Nanobody mutations against a Bacillota low molecular weight tyrosine phosphatase

The nanobody covers a patch of helix, strand and loop on the Bacillota low molecular weight protein-tyrosine-phosphatase Ptp, taking in both ends of its chain. Every structure and binding outcome here is a computer prediction, not a measurement.

Target: MKILLVCTGNTCRSPMAEGILKRLLPDCDISSAGIATQDGLSASENALLAMSEIGIDISAHKSRRISGDDAQNSDLILCMTRGHKMFFNNVKGNTFTLGEFAGVDEEVSDPYGAELDEYRACRDQLQRLLEIIAEKIKTQE

Starting nanobody: QVQLVESGGGLVQVGGSLRLSCVVSGSVSRMLVMGWYRQAPGKRREMVADIIVGGNTLYAGSVKGRFTISRDNAKKTSYLQMNNVKPEDTGVYYCRLLSKRIYWGQGTQVTVSS

Backbone model:
């Protein structure tokens, strides 16, 4: 199953989410991308630090701009906000916010420009949402 | 050879009710999301309702409070209960399954008459 995690820049929220979800779903093909970014940027320093505190190394991450082919080739697209979700037009019916898929009414706010404590709060929010999402994906029906 | 077969479409009077069913045949590994989409003549296909594994639901604003999606995992079936139907509910209703892949049904016509 191919899962794409989406935020704006692919340097803060979605790289952290990718790291968490890869640990929770090691058998899935998990990647991330940004709606408005350029290729090859490193994850932000505070994202690297926040993730290292829970034993996840995202230092090899390089940002990638989303394309139409990426959206077409994904089985599930998980977005940080409703704004990101609207970019996809959801024609395939495979695009949700993290909150929508988890069944909770929250969005993941952009920590860009904030201190490490905001990145820690973002990381902890992502961990909670992605644990719920991973359990749903593992469940056989 | 996964197939989705819709049934229950037809003619319904304004204010009436209709129940659509979608049966999934074949072997699927996961039924993560079952949903209903609709397309009226000259319009884009739009989401009507989704039900996600675990039971949480999403609705289009235009149908919220009138339509109810449910699923029966043992029967591999989703249902769309359409209550208090309006003329704008007229269209072809498509079942959709998100599993490892996305599957679509062929659609069933719903026509709301006055």
């Amino acid at each position: 199953m191919k899962i794409l995690l989406v935020c704006t820049g692919n340097t803060c929220r979605s790289p952290m989410a990718e790291g968490i979800l890869k640990r929770l779903l090691p058998d899935c093909d998990i990647s991330s991308a940004g709606i408005a970014t350029q290729d090859g940027l490193s994850a932000s320093e505070n994202a690297l630090l926040a993730m290292s505190e829970i034993g996840i190394d995202i230092s090899a991450h390089k940002s990638r701009r989303i394309s139409g082919d990426d959206a077409q080739n994904s089985d599930l697209i998980l977005c940080m906000t409703r704004g990101h979700k609207m970019f996809f037009n959801n024609v395939k019916g495979n695009t949700f916010t993290l909150g929508e898929f988890a069944g909770v009414d929250e969005e993941v706010s952009d920590p860009y420009g904030a201190e490490l404590d905001e990145y820690r709060a973002c990381r902890d929010q992502l961990q909670r949402l992605l644990e719920i999402i991973a359990e749903k994906i593992k469940t056989q029906e | 050879q996964v197939q989705l077969v819709e049934s229950g479409g037809g003619l319904v009077q304004v204010g009436g009710s209709l129940r659509l069913s979608c049966v999934v045949s074949g072997s699927v590994s996961r039924m993560l999301v079952m949903g209903w989409y609709r397309q009226a003549p000259g319009k884009r296909r739009e989401m009507v309702a989704d039900i996600i594994v675990g039971g949480n639901t999403l609705y289009a604003g235009s149908v919220k409070g009138r339509f109810t999606i449910s699923r029966d995992n043992a029967k591999k079936t989703s249902y769309l209960q359409m209550n208090n139907v309006k003329p704008e509910d007229t269209g072809v209703y498509y079942c959709r399954l998100l599993s490892k892949r996305i599957y679509w049904g062929q659609g069933t016509q719903v026509t709301v008459s006055s």

Numbering is sequential along each chain, rather than by an antibody scheme. Mutations are always in the binder and are made on the incumbent, the best design so far.

1. Q: Binder N56, in CDR2, hydrogen-bonds to target K136 and the E100 backbone and touches G103. CDR3's I102 rests against target K92 and N94. How should the N56H, I102L variant rank in predicted binding?
A: Below the incumbent, which stays. L102 keeps the same partners, but H56 retains only G103. The lost hydrogen bonds may matter, though either mutation could be responsible.

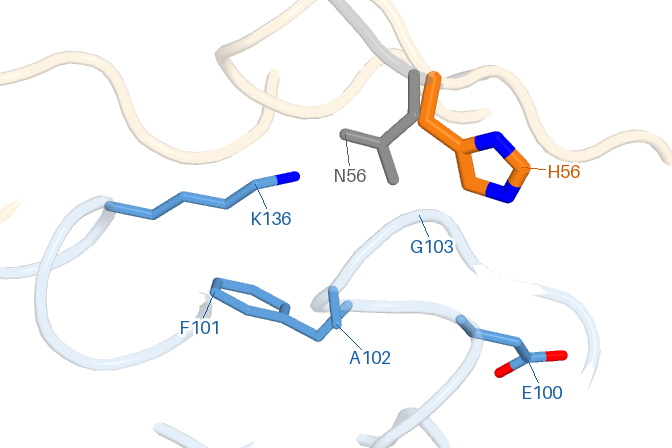
N56H near target E100, G103 and K136, with the old side chain gray, the new one orange and target residues blue. Only one of the repeated predictions is pictured each time, with dashes for its possible hydrogen bonds; the discussion ignores those that don't recur across predictions.

2. Q: CDR1's L32 lies against target M1 and I137, while CDR3's R96 touches target G93 and hydrogen-bonds to its backbone. Does the L32V, R96M variant gain or lose predicted affinity?
A: It loses a great deal, and its placement becomes uncertain. Valine has less reach and methionine cannot donate a side-chain hydrogen bond, so both are plausible causes.

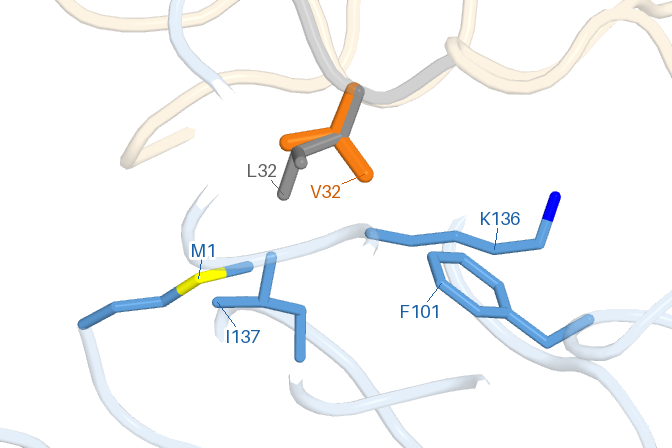
L32V, overlaid on the incumbent's pose, near target M1 and I137.

3. Q: R96H alone replaces the binder arginine that bonds to target G93. Would it be worth keeping for binding?
A: Yes, predicted binding improves, and this becomes the incumbent. H96 preserves the G93 contact and backbone bond, while framework Y37 gains a hydrogen bond to target N90. The more compact histidine may let this edge settle closer.

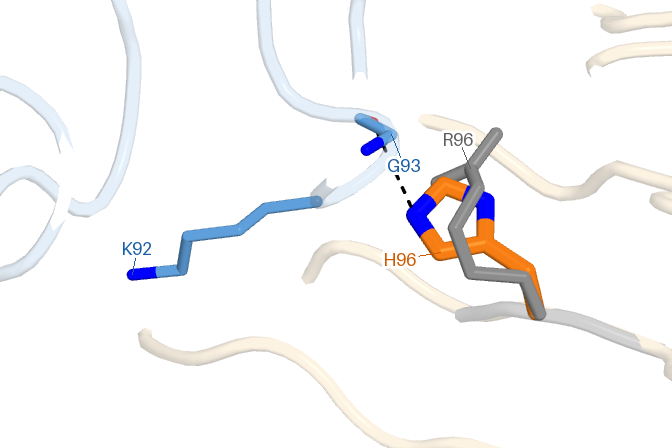
R96H beside target K92 and G93.

4. Q: Binder N56 now bonds to the target's E100 backbone and touches G103. Would N56L be preferred for engaging the target?
A: No, the incumbent is predicted to bind far better, and the variant has no reliable placement. Leucine is similar in size but nonpolar, suggesting that the amide's hydrogen bonding matters.

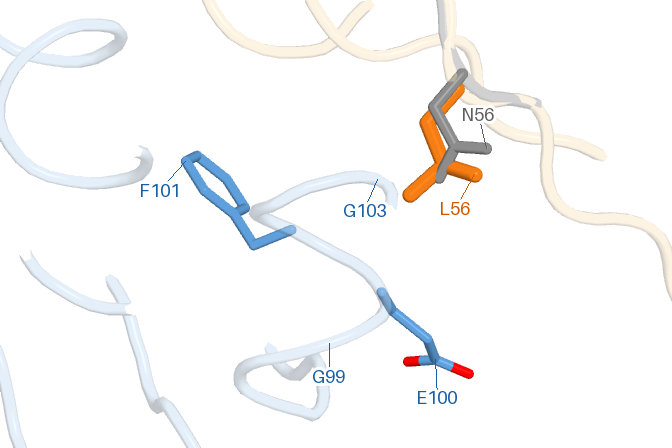
N56L, overlaid on the incumbent's pose, near target E100 and G103.

5. Q: CDR2's V53 rests on target K136 and bonds to it through its own backbone; binder I102 meets target K92 and N94. Could V53L with I102L cost the binder some grip?
A: Yes, the predicted grip loosens. L53 keeps the backbone bond but loses the packing, while L102 keeps its partners. Valine may fit K136 better, but the effects are not separated.

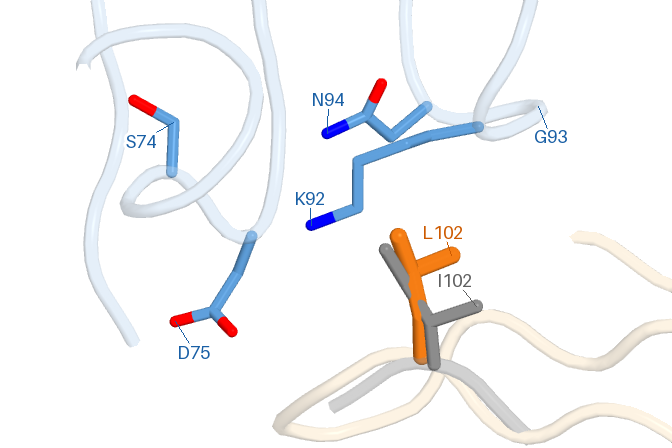
I102L near target D75, K92 and N94.

6. Q: CDR1's R30 now only grazes target I137 through Q140, and binder V53 sits against target K136. Does R30S with V53F improve predicted affinity?
A: No, it drops sharply, with no dependable binding orientation. Serine may be too short to reach the target, or phenylalanine too bulky beside K136.

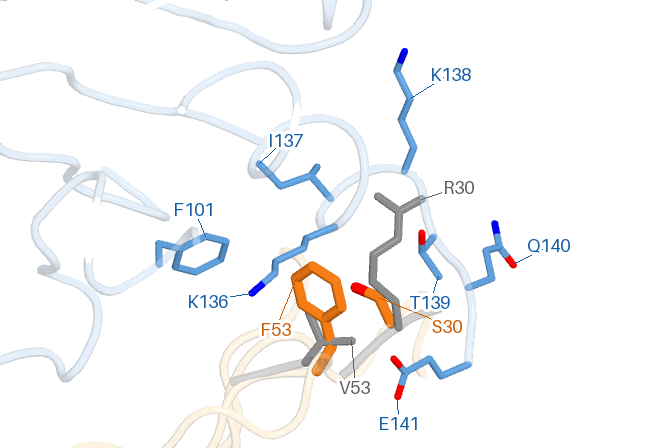
R30S and V53F, overlaid on the incumbent's pose, near target K136 through E141.

7. Q: Binder R30 skims the target's C-terminal tail, and L32 contacts target M1 and I137. Where should the R30K, L32I variant rank in predicted binding?
A: Above the incumbent, which it replaces, keeping R96H. K30 hydrogen-bonds to the backbones of target E135, K136 and K138, and I32 contacts target F101 and I137. Binder V33 also gains packing with target F101, I52 gains packing with K136, and N56 bonds to the F101 backbone. Lysine's positive tip plausibly suits the carbonyls at the helix end, but neither mutation can be credited alone.

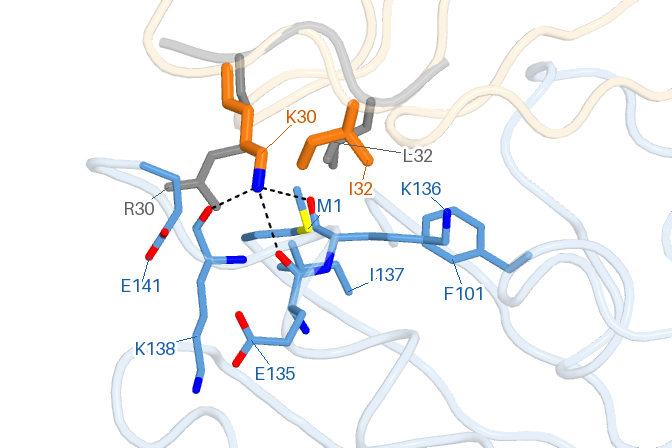
R30K and L32I near target F101 and E135 through K138.

8. Q: Binder K30 bonds to the backbone at that helix end, while CDR3's K100 brushes target M1 and D75. Is affinity expected to rise or fall with K30N and K100R?
A: It is predicted to fall steeply, and the arrangement of the complex is uncertain. Asparagine lacks lysine's reach and charge, a likely cost, although the bulkier R100 may contribute.

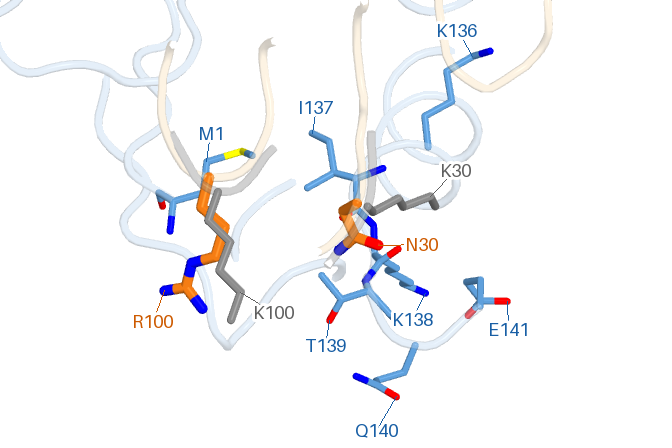
K30N and K100R, overlaid on the incumbent's pose, near target M1 and K136 through E141.

9. Q: Binder N56 bonds to target K136 and the E100 and F101 backbones and touches G103; binder K100 grazes target M1 and D75. Is N56H with K100V worth adopting?
A: No, predicted binding declines greatly. H56 again keeps only G103, and V100 remains marginal. Binder K30 trades its backbone bonds for a bond to target I137. Histidine seems unable to reproduce asparagine's bonding, though losing the charge at binder position 100 may also count.

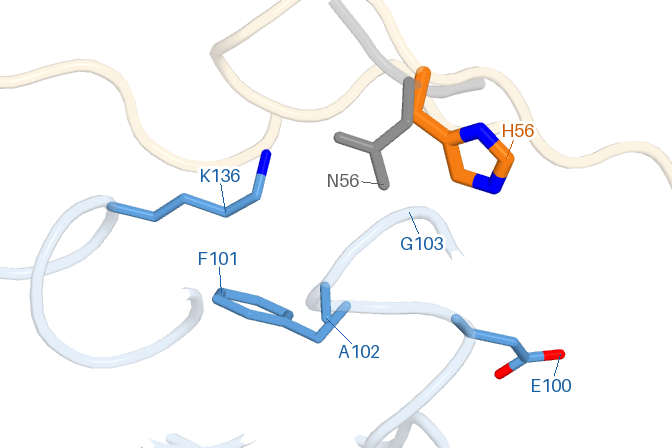
N56H near target E100, F101, G103 and K136.

10. Q: Binder I102 now contacts target D75 as well as K92 and N94. Would I102L alone be preferred?
A: No, the incumbent is predicted to bind better. L102 keeps K92 and N94 but loses D75. The side chains are isomers, so the position of the branch probably governs the fit.

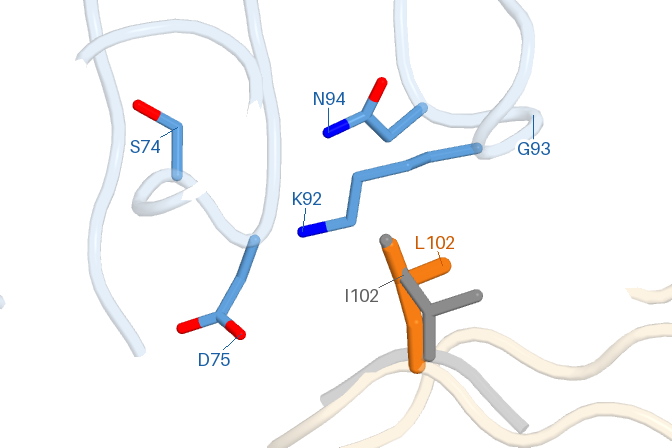
I102L beside target D75, K92 and N94.

11. Q: CDR3's S99 makes only glancing contact with target M1. Could S99V weaken the binder's hold?
A: Yes, the modelled hold weakens. V99 still just brushes M1. Binder K30 gains packing with target K136, but I102 loses target D75 and K92, suggesting that the branched side chain shifts CDR3.

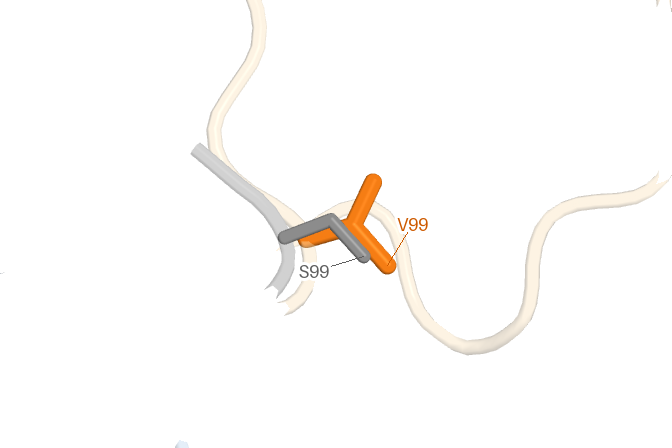
S99V, with no target residue close enough to be drawn.

12. Q: CDR3's R101 is in faint contact with target D75. Does R101Y raise predicted affinity?
A: No, it drops heavily. Y101 finds no lasting partner. Binder K30 gains packing with target T139 but loses its K138 bond, I52 leaves target K136, and N56 loses its bond to target F101. Arginine may attract D75 or support the loop; its slight direct contact does not explain so large a loss.

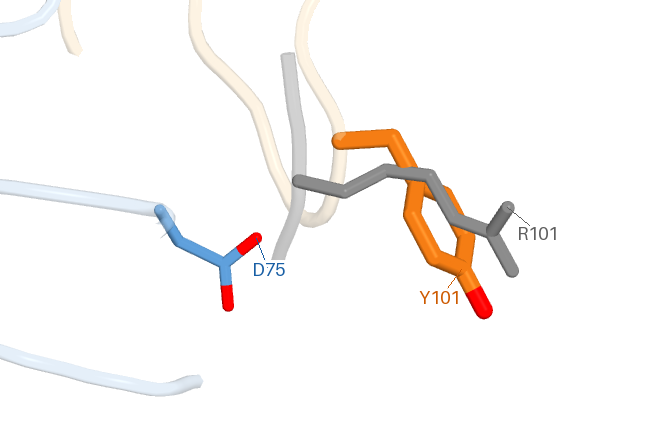
R101Y near target D75.

13. Q: CDR2's I52 nestles against target F96, F101 and K136, and binder R101 grazes target D75. How should I52Y with R101Q rank in predicted binding?
A: Far below the incumbent, without a trustworthy placement. Tyrosine may crowd the target's aromatic patch, and glutamine again removes the charge near D75. Either could be responsible.

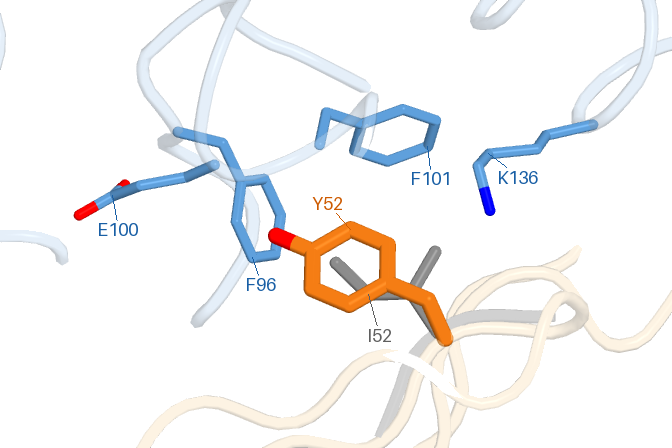
I52Y, overlaid on the incumbent's pose, near target F96, F101 and K136.

14. Q: Binder K30 bonds to the backbones of target E135, K136 and K138, and CDR3's L98 leans on target M1. Do K30L and L98A together gain or lose predicted affinity?
A: They lose it by a wide margin, leaving the binder's position unresolved. Leucine cannot make lysine's side-chain bonds, and alanine offers M1 less surface, so both may contribute.

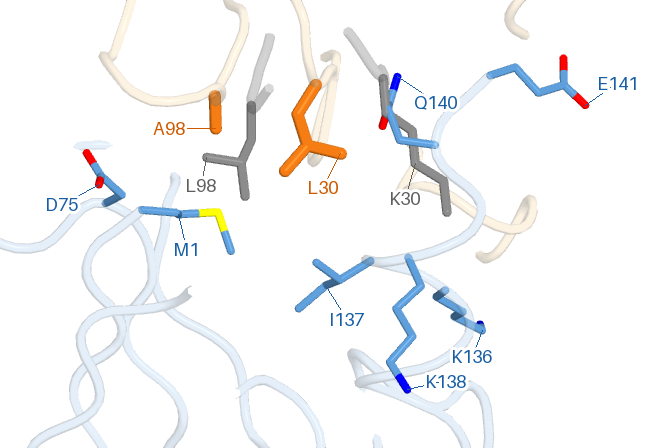
K30L and L98A near target M1 and K136 through K138.

15. Q: CDR1's V33 contacts target F96 and F101, while binder V53 touches and bonds to target K136. Would V33I with V53Y be worth keeping?
A: No, predicted binding declines sharply, and no convincing complex emerges. Both mutations add bulk where space may be limited, but their effects cannot be told apart.

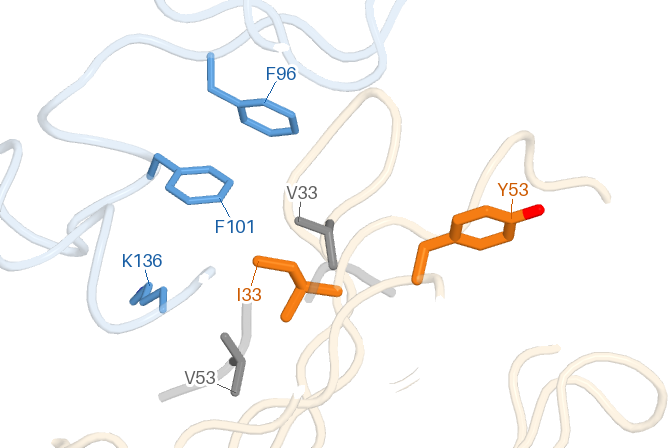
V33I and V53Y, overlaid on the incumbent's pose, near target F96, F101 and K136.

The best design comes from trial 7 and carries R30K, L32I and R96H. It is predicted to bind far better than the starting nanobody, with a confidently modelled interface.

Final nanobody: QVQLVESGGGLVQVGGSLRLSCVVSGSVSKMIVMGWYRQAPGKRREMVADIIVGGNTLYAGSVKGRFTISRDNAKKTSYLQMNNVKPEDTGVYYCHLLSKRIYWGQGTQVTVSS

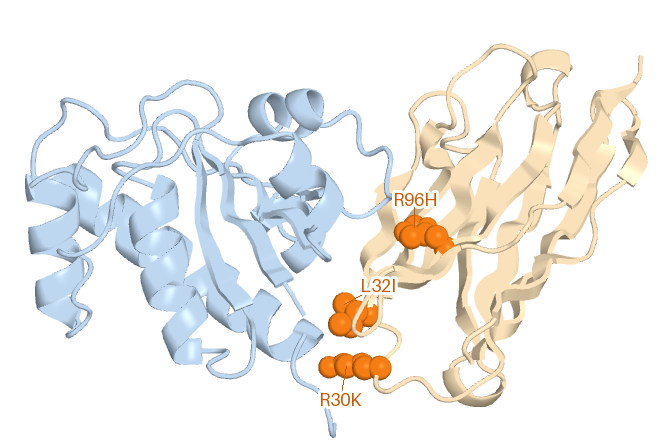
The final complex, with the target pale blue, the binder pale orange and side chains that differ from the start as orange spheres.

The predictions favor modestly sized hydrophobic side chains over the target's F96, F101 and I137, supplied by binder I32, V33, I52 and L58, with V53 against target K136. Around this core they favor hydrogen bonds to the target's backbone: lysine at binder position 30 for the helix end, asparagine at 56 for E100 and F101, and histidine at 96 for G93. Binder Y37 and W104 add contacts to the target's N90 to G93 loop, and L98 covers target M1.

In CDR3, the predictions favor keeping isoleucine at 102, serine at 99 and arginine at 101, even though the latter two scarcely meet the target. They argue against a nonpolar side chain at 56 and, less firmly because these mutations came in pairs, against extra bulk at 33, 52 or 53 and short or uncharged residues at 30.